Side-chain substitutions in a nanobody directed against SdhE

The site considered here, on the FAD assembly factor SdhE from Legionellales, poses a mixed chemical problem. Its helices present tryptophan, methionine and leucine among polar side chains, and the neighbouring loops add two consecutive arginines. A binder has to cover the nonpolar groups while compensating the polar ones for any water it displaces. All structures and binding effects below are model predictions, and experiments might show otherwise.

Target sequence: MSESESFGLQQVRWMARRGMLELDLLFNRFVDAHFLSLSIEEQVCLVDLLQEQDTTLYDWFFSTQQPEREDFVSLVSKIKHVQSV

Starting nanobody (VHH, 120 residues): EVQLVESGGGLVQPGGSLRLSCAASGFTFSDSVMAWFRQAPGKEREFVAESKTVDNINYGASVVGRFTMSRDDSKNTVYLQMNSLRAEDTAVYYCAAMAKLPDGGRRAYWGQGTLVTVSS

Predicted structure:
Amino acid sequence: MSESESFGLQQVRWMARRGMLELDLLFNRFVDAHFLSLSIEEQVCLVDLLQEQDTTLYDWFFSTQQPEREDFVSLVSKIKHVQSV
Amino acid sequence: EVQLVESGGGLVQPGGSLRLSCAASGFTFSDSVMAWFRQAPGKEREFVAESKTVDNINYGASVVGRFTMSRDDSKNTVYLQMNSLRAEDTAVYYCAAMAKLPDGGRRAYWGQGTLVTVSS
């Protein structure tokens, strides 16, 4: 279990907390609603994404910047789409 | 290299007590949120406690009043004092850190876990 590649919902909620309110709300809503339905690859991608700086994440979600990693581009787009509905 | 090494797990009778330790290295401990999680067989990891500072400690509902978390920033170590243990406390207990990285990001690190078994 300690070498597991999957994450529980409580773990991800804890990892998703941010120092910026806009990001905190964005990630908490997404995690609560969608994390368990993500593929394993998408779950791993989300955990990697959450290791980025708040200012970088803010620019990806709320400004015009895009990530260089294509898996991040896809995941950011998915998160933005879900939140806009 | 970040390391979190738990110790203190073992077999204990219901109603007993046990103290876990987690030695941390490889990051700025005093700036980090430290936490304990646990995982019982067939269940997801459950939040047990977190320490944002020495004086800012939060507990999961299932353990409040029975478990006490503390931290010693001079020794880069967190502790979990577990009292009034019950069979449902049987789990692998994991130390976790939300470490502040030099570039301003945050990263979660997880220990390998220490097994606590509560059984008569």

Numbering is sequential along each chain and follows no antibody scheme. Residues belong to the binder unless assigned to the target. In the starting model, A35, F37, A96, M98 and W110 gather around target W14, while CDR3 extends toward target Q51 and Q53. Each round modifies the best design so far, the incumbent, and is judged against it.

Round 1 tests V33F+D103E. V33 in CDR1 grazes target W14 and R17, and D103 in CDR3 hydrogen-bonds through its backbone to target Q53. With this pair, predicted binding weakens sharply. The variant has no reliable bound arrangement, so its contacts cannot show which substitution is responsible.

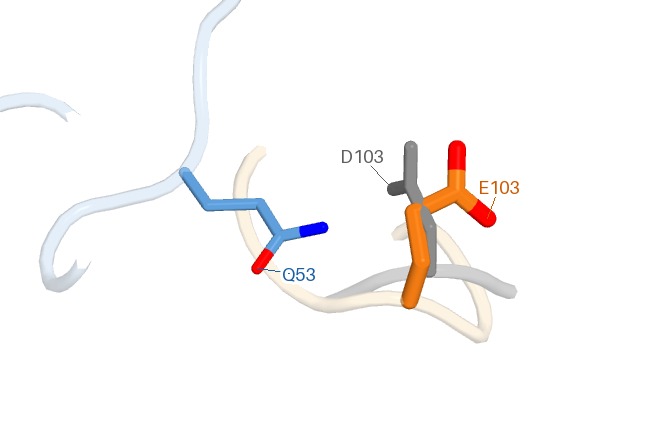
D103E beside target Q53, with the old side chain in gray, the new one in orange and the target in blue. The close-ups each come from a single predicted structure, whose polar contacts are dashed; the description keeps to bonds found in a majority of the models.

Round 2 tests V33T+A108P. V33 lies at the edge of target W14 and R17, and A108 in CDR3 rests on target M15. The variant is predicted to be affinity-enhancing and becomes the incumbent. In a shifted pose, P108 covers target M15, L50 and Q51, while T33 only brushes target W14. F47 gains packing on target Q10, M98 reaches target R18, and R106 forms a main-chain hydrogen bond with target D54, although E44 loses its bond to the backbone of target L9. Proline may both add nonpolar surface and stiffen the loop, but its effect cannot be separated from that of V33T.

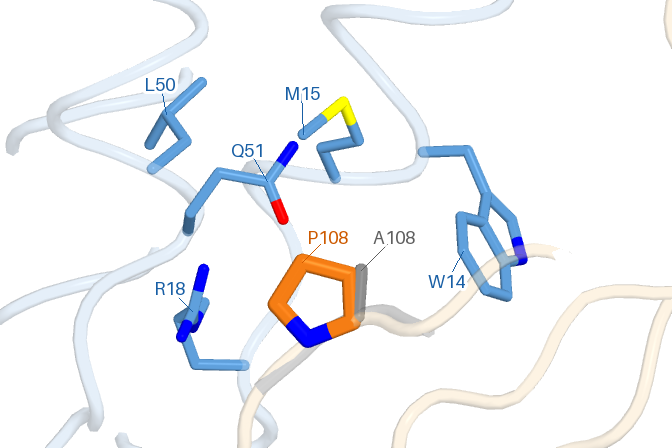
A108P among target W14, M15, R18, L50 and Q51, with the old binder superposed on the new pose.

Round 3 tests A97V+G105E, both in CDR3. A97 has marginal contact with target W14, as does G105 with target Q53, D54 and T55. In summary, the prediction is a large setback. No dependable pose emerges. Glutamate might be repelled by target D54, or the branched valine might crowd the base of the loop.

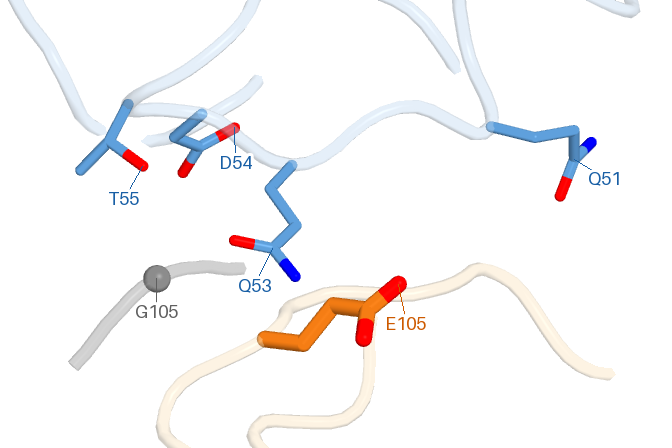
G105E with target Q51, Q53, D54 and T55.

Round 4 tests A97P+G105N, replacing the same small residues beside target W14 and target Q53 to T55. In this variant, modelled recognition of the target is much poorer. The binding geometry is again uncertain. Neither new residue is charged, which suggests a problem of bulk or backbone shape.

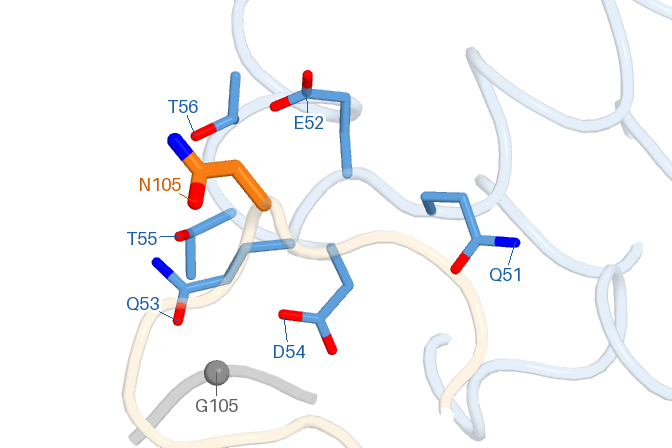
G105N near target Q51, E52, Q53, D54, T55 and T56, with the variant superposed on the earlier design's pose.

Round 5 tests A97F+G105R, placing large side chains at these two lightly contacting positions. With them, the binder is expected to grip the target far less well. R105 packs against target Q51 and E52 and forms a salt bridge with the latter, but F97 still only skims target W14. E44 and F47 lose their packing on target G8 and Q10, and R106 approaches the like-charged target R18. The new salt bridge apparently cannot repay the disturbance elsewhere.

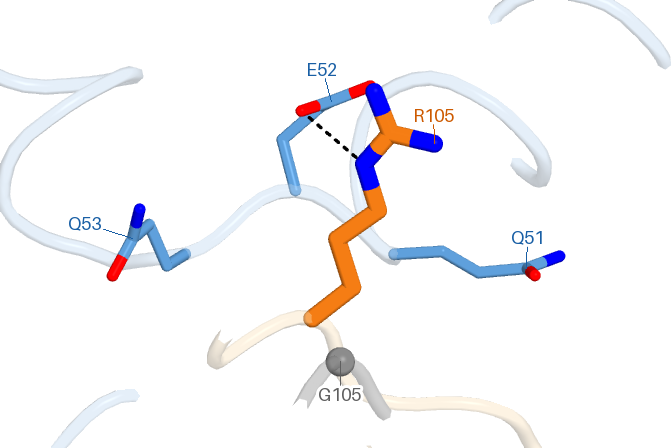
G105R with target Q51, E52 and Q53, the old binder overlaid on the new pose.

Round 6 tests A35I+P108T. A35 in CDR1 sits against target W14, and P108 against target M15, L50 and Q51. The computed association with the target deteriorates greatly. The model cannot place the variant with confidence. Isoleucine may overfill the space beside the tryptophan, and threonine lacks the ring that restrains proline's backbone.

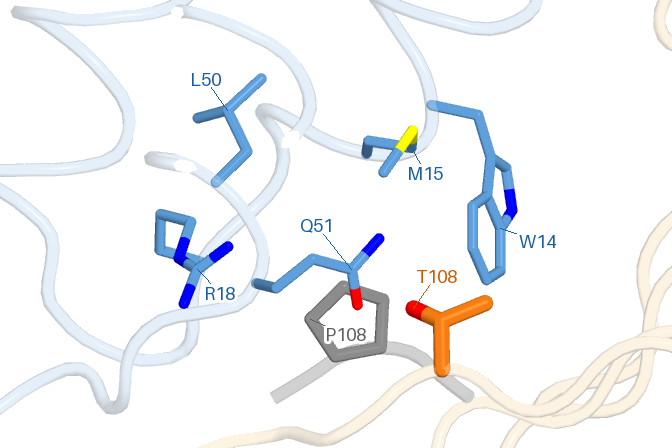
P108T with target W14, M15, R18, L50 and Q51.

Round 7 tests T33A+P108F. T33 lightly touches target W14, and P108 spans target M15, L50 and Q51. With these substitutions, predicted binding weakens markedly. A33 now packs against target W14, and F108 against target Q11, W14 and M15, with a backbone hydrogen bond to target Q51. However, E44, R45 and A96 lose their packing on target G8, Q11 and W14, respectively. The aromatic ring may make its contacts by displacing existing ones.

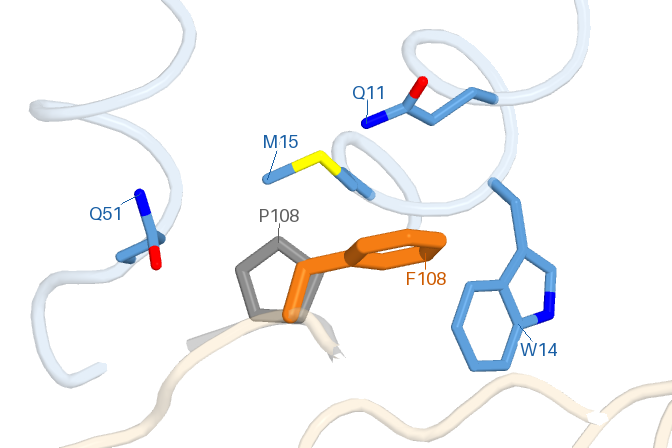
P108F with target Q11, W14, M15 and Q51, the old binder overlaid on the new pose.

Round 8 tests T33A+P108D, again replacing the threonine near target W14 and the proline on target M15, L50 and Q51. The variant is predicted to be strongly affinity-lowering. It has no trustworthy pose, but placing a carboxylate against methionine and leucine would plausibly carry a high desolvation cost.

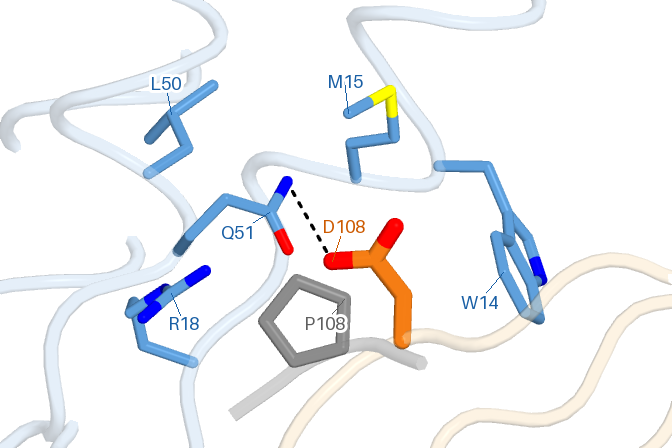
P108D with target W14, M15, R18, L50 and Q51.

Round 9 tests T33W+G105H. Both old residues make only glancing contacts, T33 with target W14 and G105 with target Q53 to T55. The modelled result amounts to a major setback. No bound geometry is well supported. A position with little target contact may still lack room for a ring.

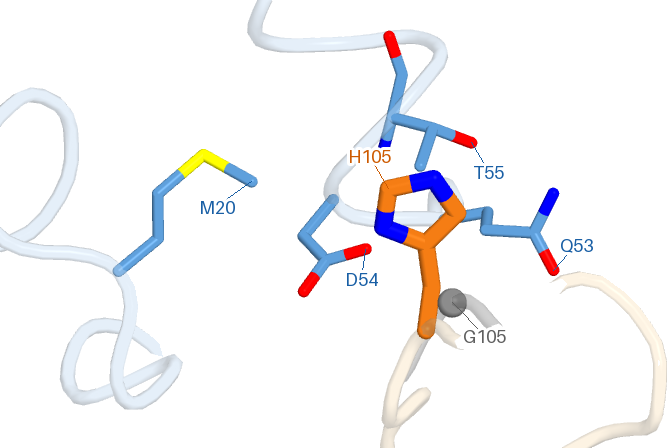
G105H near target M20, Q53, D54 and T55, with the variant superposed on the earlier design's pose.

Round 10 tests L101V+R106Q in CDR3. L101 grazes target Q53, and the backbone of R106 hydrogen-bonds to target R18 and D54. Predicted recognition of the target is better, and both substitutions are carried forward. Q106 keeps those backbone bonds, packs against target R18 and G19, and hydrogen-bonds to the backbone of target R17. G104 gains main-chain bonds with target D54 and T55, while M98 loses its packing on target R18. Removing a positive charge beside two arginines is a plausible explanation, although V101, still in marginal contact, could also help shape the loop.

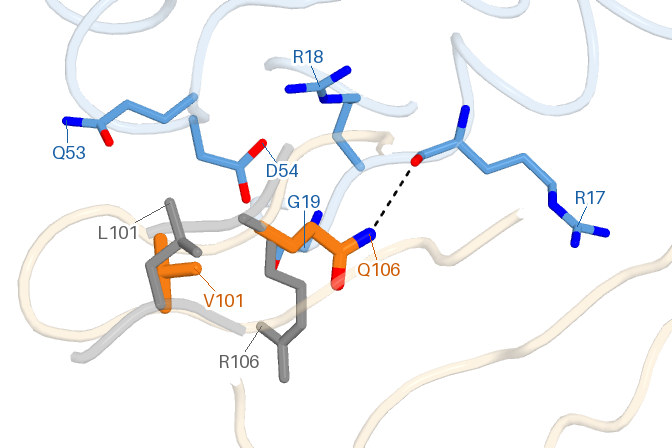
L101V+R106Q with target R17, R18, G19, Q53 and D54.

Round 11 tests M98I+G104S in CDR3. M98 lies against target W14 and M15, and G104 pairs with the backbone of target D54 and T55. The binder is expected to grip the target much more weakly. I98 contacts target W14 and R17, leaving target M15. S104 bonds to target Q53 and T55, but the backbone-to-backbone pairing disappears, as does the bond from Q106 to target R17. Either the branched isoleucine or the loss of glycine could distort the loop.

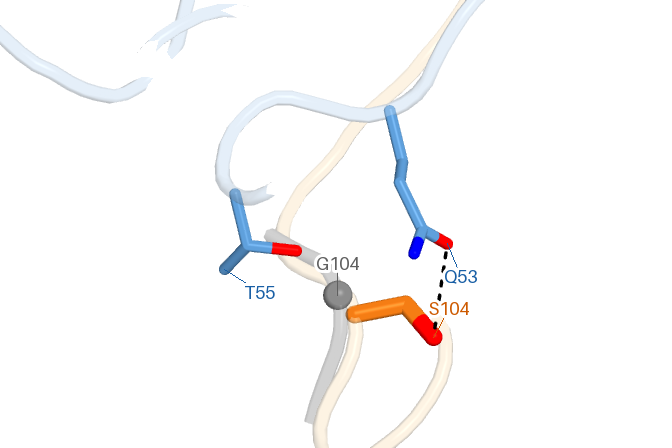
G104S with target Q53 and T55.

Round 12 tests S32A, at a CDR1 position with no persistent target contact. The modelled association with the target improves, and this variant becomes the incumbent. A32 makes no steady contact either, yet V101 now packs against target Q53 and R107 gains a hydrogen bond to target Q51. The effect appears indirect, and the contacts do not explain how it arises.

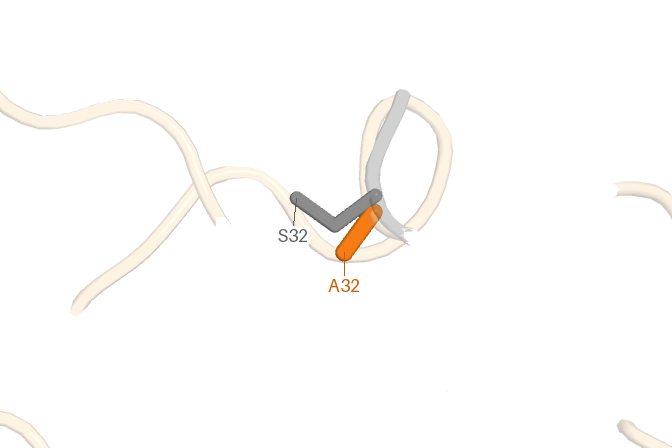
S32A, with no target residue close enough to be drawn.

Round 13 tests G104R, replacing the glycine bonded to the main chain of target D54 and T55. With this substitution, predicted binding falls steeply. R104 rests on target Q53, but those bonds are gone and V101 loses its own packing on that glutamine. This single change shows that position 104 matters, probably because glycine permits the conformation or close approach needed for backbone pairing.

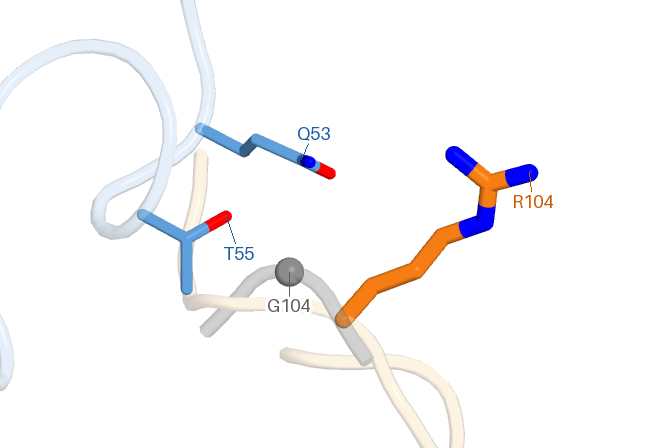
G104R with target Q53 and T55.

Round 14 tests E50V in CDR2. E50 hydrogen-bonds to target W14 and forms a salt bridge with target R17. The prediction classes the variant as severely affinity-lowering. No secure pose remains. Valine can neither accept a hydrogen bond from the indole nor balance the arginine's charge, so the glutamate probably serves as an anchor.

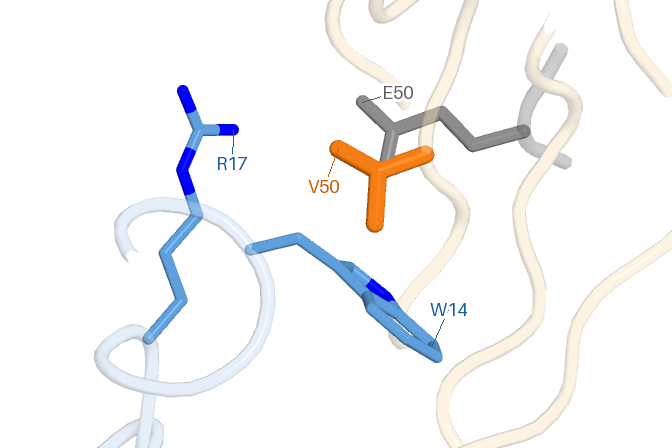
E50V with target W14 and R17.

Round 15 tests G105Y. In the incumbent, G105 just brushes target D54 and T55. The computed outcome is a substantial setback. Y105 packs against target Q53 and T55, but G104 loses its main-chain bonds and V101 its packing on target Q53. A side chain here seems to prevent the loop from seating, consistent with the paired substitutions that also replace G105.

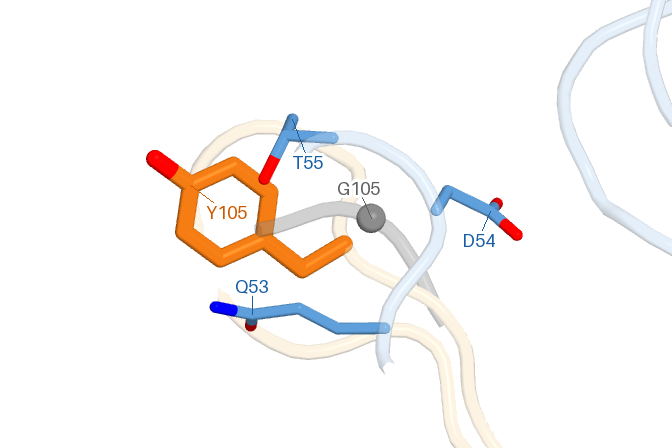
G105Y with target Q53, D54 and T55.

Round 16 tests Q106E+P108R. Q106 packs against target R18 and G19 and bonds through its backbone to target R18 and D54, while P108 covers target M15, L50 and Q51. Predicted recognition of the target is far poorer. E106 merely grazes target Q51. R108 packs against target W14 and M15 and hydrogen-bonds to target M15, R17 and Q51, but brings positive charge close to target R18. G104 loses its backbone pairing, and M98 its packing on target M15. Repulsion and loop displacement may both contribute.

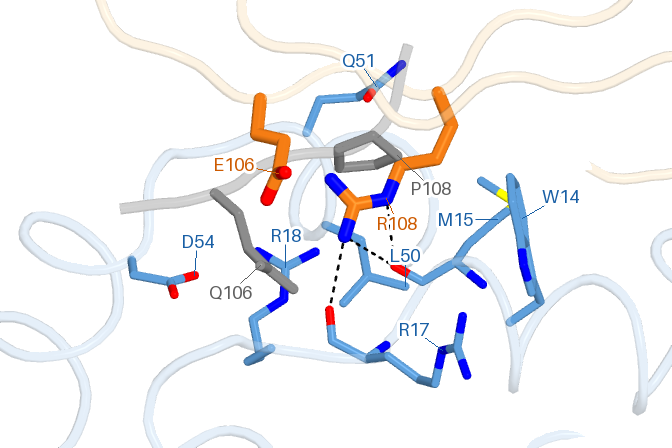
Q106E+P108R with target W14, M15, R17, R18, L50, Q51 and D54.

Round 17 tests G104S+P108S. G104 pairs with target D54 and T55, and P108 lies on target M15, L50 and Q51. The binder's modelled grip on the target is much worse. S104 scarcely reaches target Q53, while S108 contacts target W14 and hydrogen-bonds to target Q51. V101 and Q106 lose their packing on target Q53 and G19, and Q106 its main-chain pairing with target D54. Serine probably cannot reproduce the loop shape that glycine and proline support.

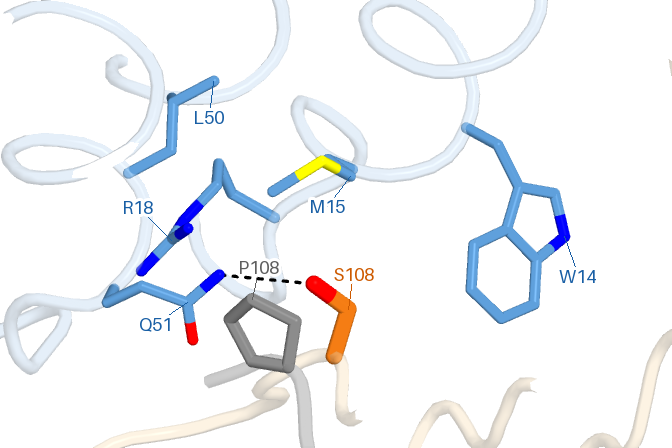
P108S with target W14, M15, R18, L50 and Q51.

The best design overall is the round 12 variant, carrying S32A+V33T+L101V+R106Q+A108P. It is predicted to bind far better than the starting nanobody, and its interface is modelled with confidence.

Final sequence: EVQLVESGGGLVQPGGSLRLSCAASGFTFSDATMAWFRQAPGKEREFVAESKTVDNINYGASVVGRFTMSRDDSKNTVYLQMNSLRAEDTAVYYCAAMAKVPDGGQRPYWGQGTLVTVSS

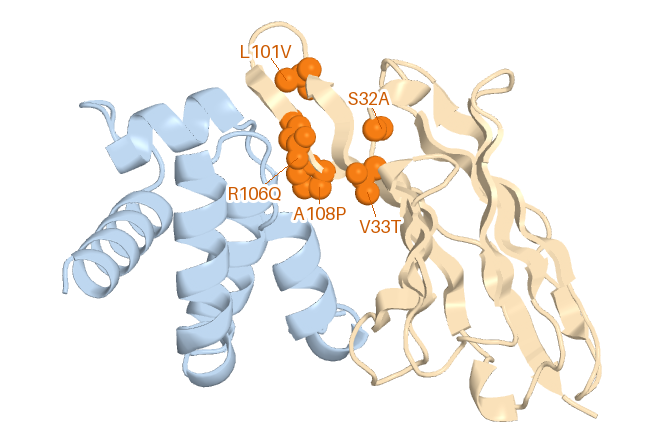
The whole final complex, with the target in pale blue, the binder in pale orange and side chains that differ from the start as orange spheres.

The predictions favor a binder that surrounds target W14 with nonpolar side chains: A35, F37, A96, M98 and W110, the last two also covering target M15. They favor a carboxylate at position 50 to engage target W14 and R17. Framework residues E44, R45 and F47 extend the interface over target F7, G8, Q10 and Q11, although no substitution tests them.

In CDR3, the preference is for glycine at 104 and 105, which appears to let the loop pair with the backbone of target D54 and T55. Neutral glutamine at 106 suits target R18 and G19, and compact proline at 108 suits target M15, L50 and Q51, with V101 and R107 resting on target Q53. The evidence at 101, 106 and 108 comes only from paired substitutions, as does the preference for small residues at 33, 35 and 97. Alanine is favored over serine at 32, apparently indirectly. The predictions argue against removing the charge at 50, placing positive charge near target R18, and adding bulky side chains whose new contacts come at the expense of backbone hydrogen bonds.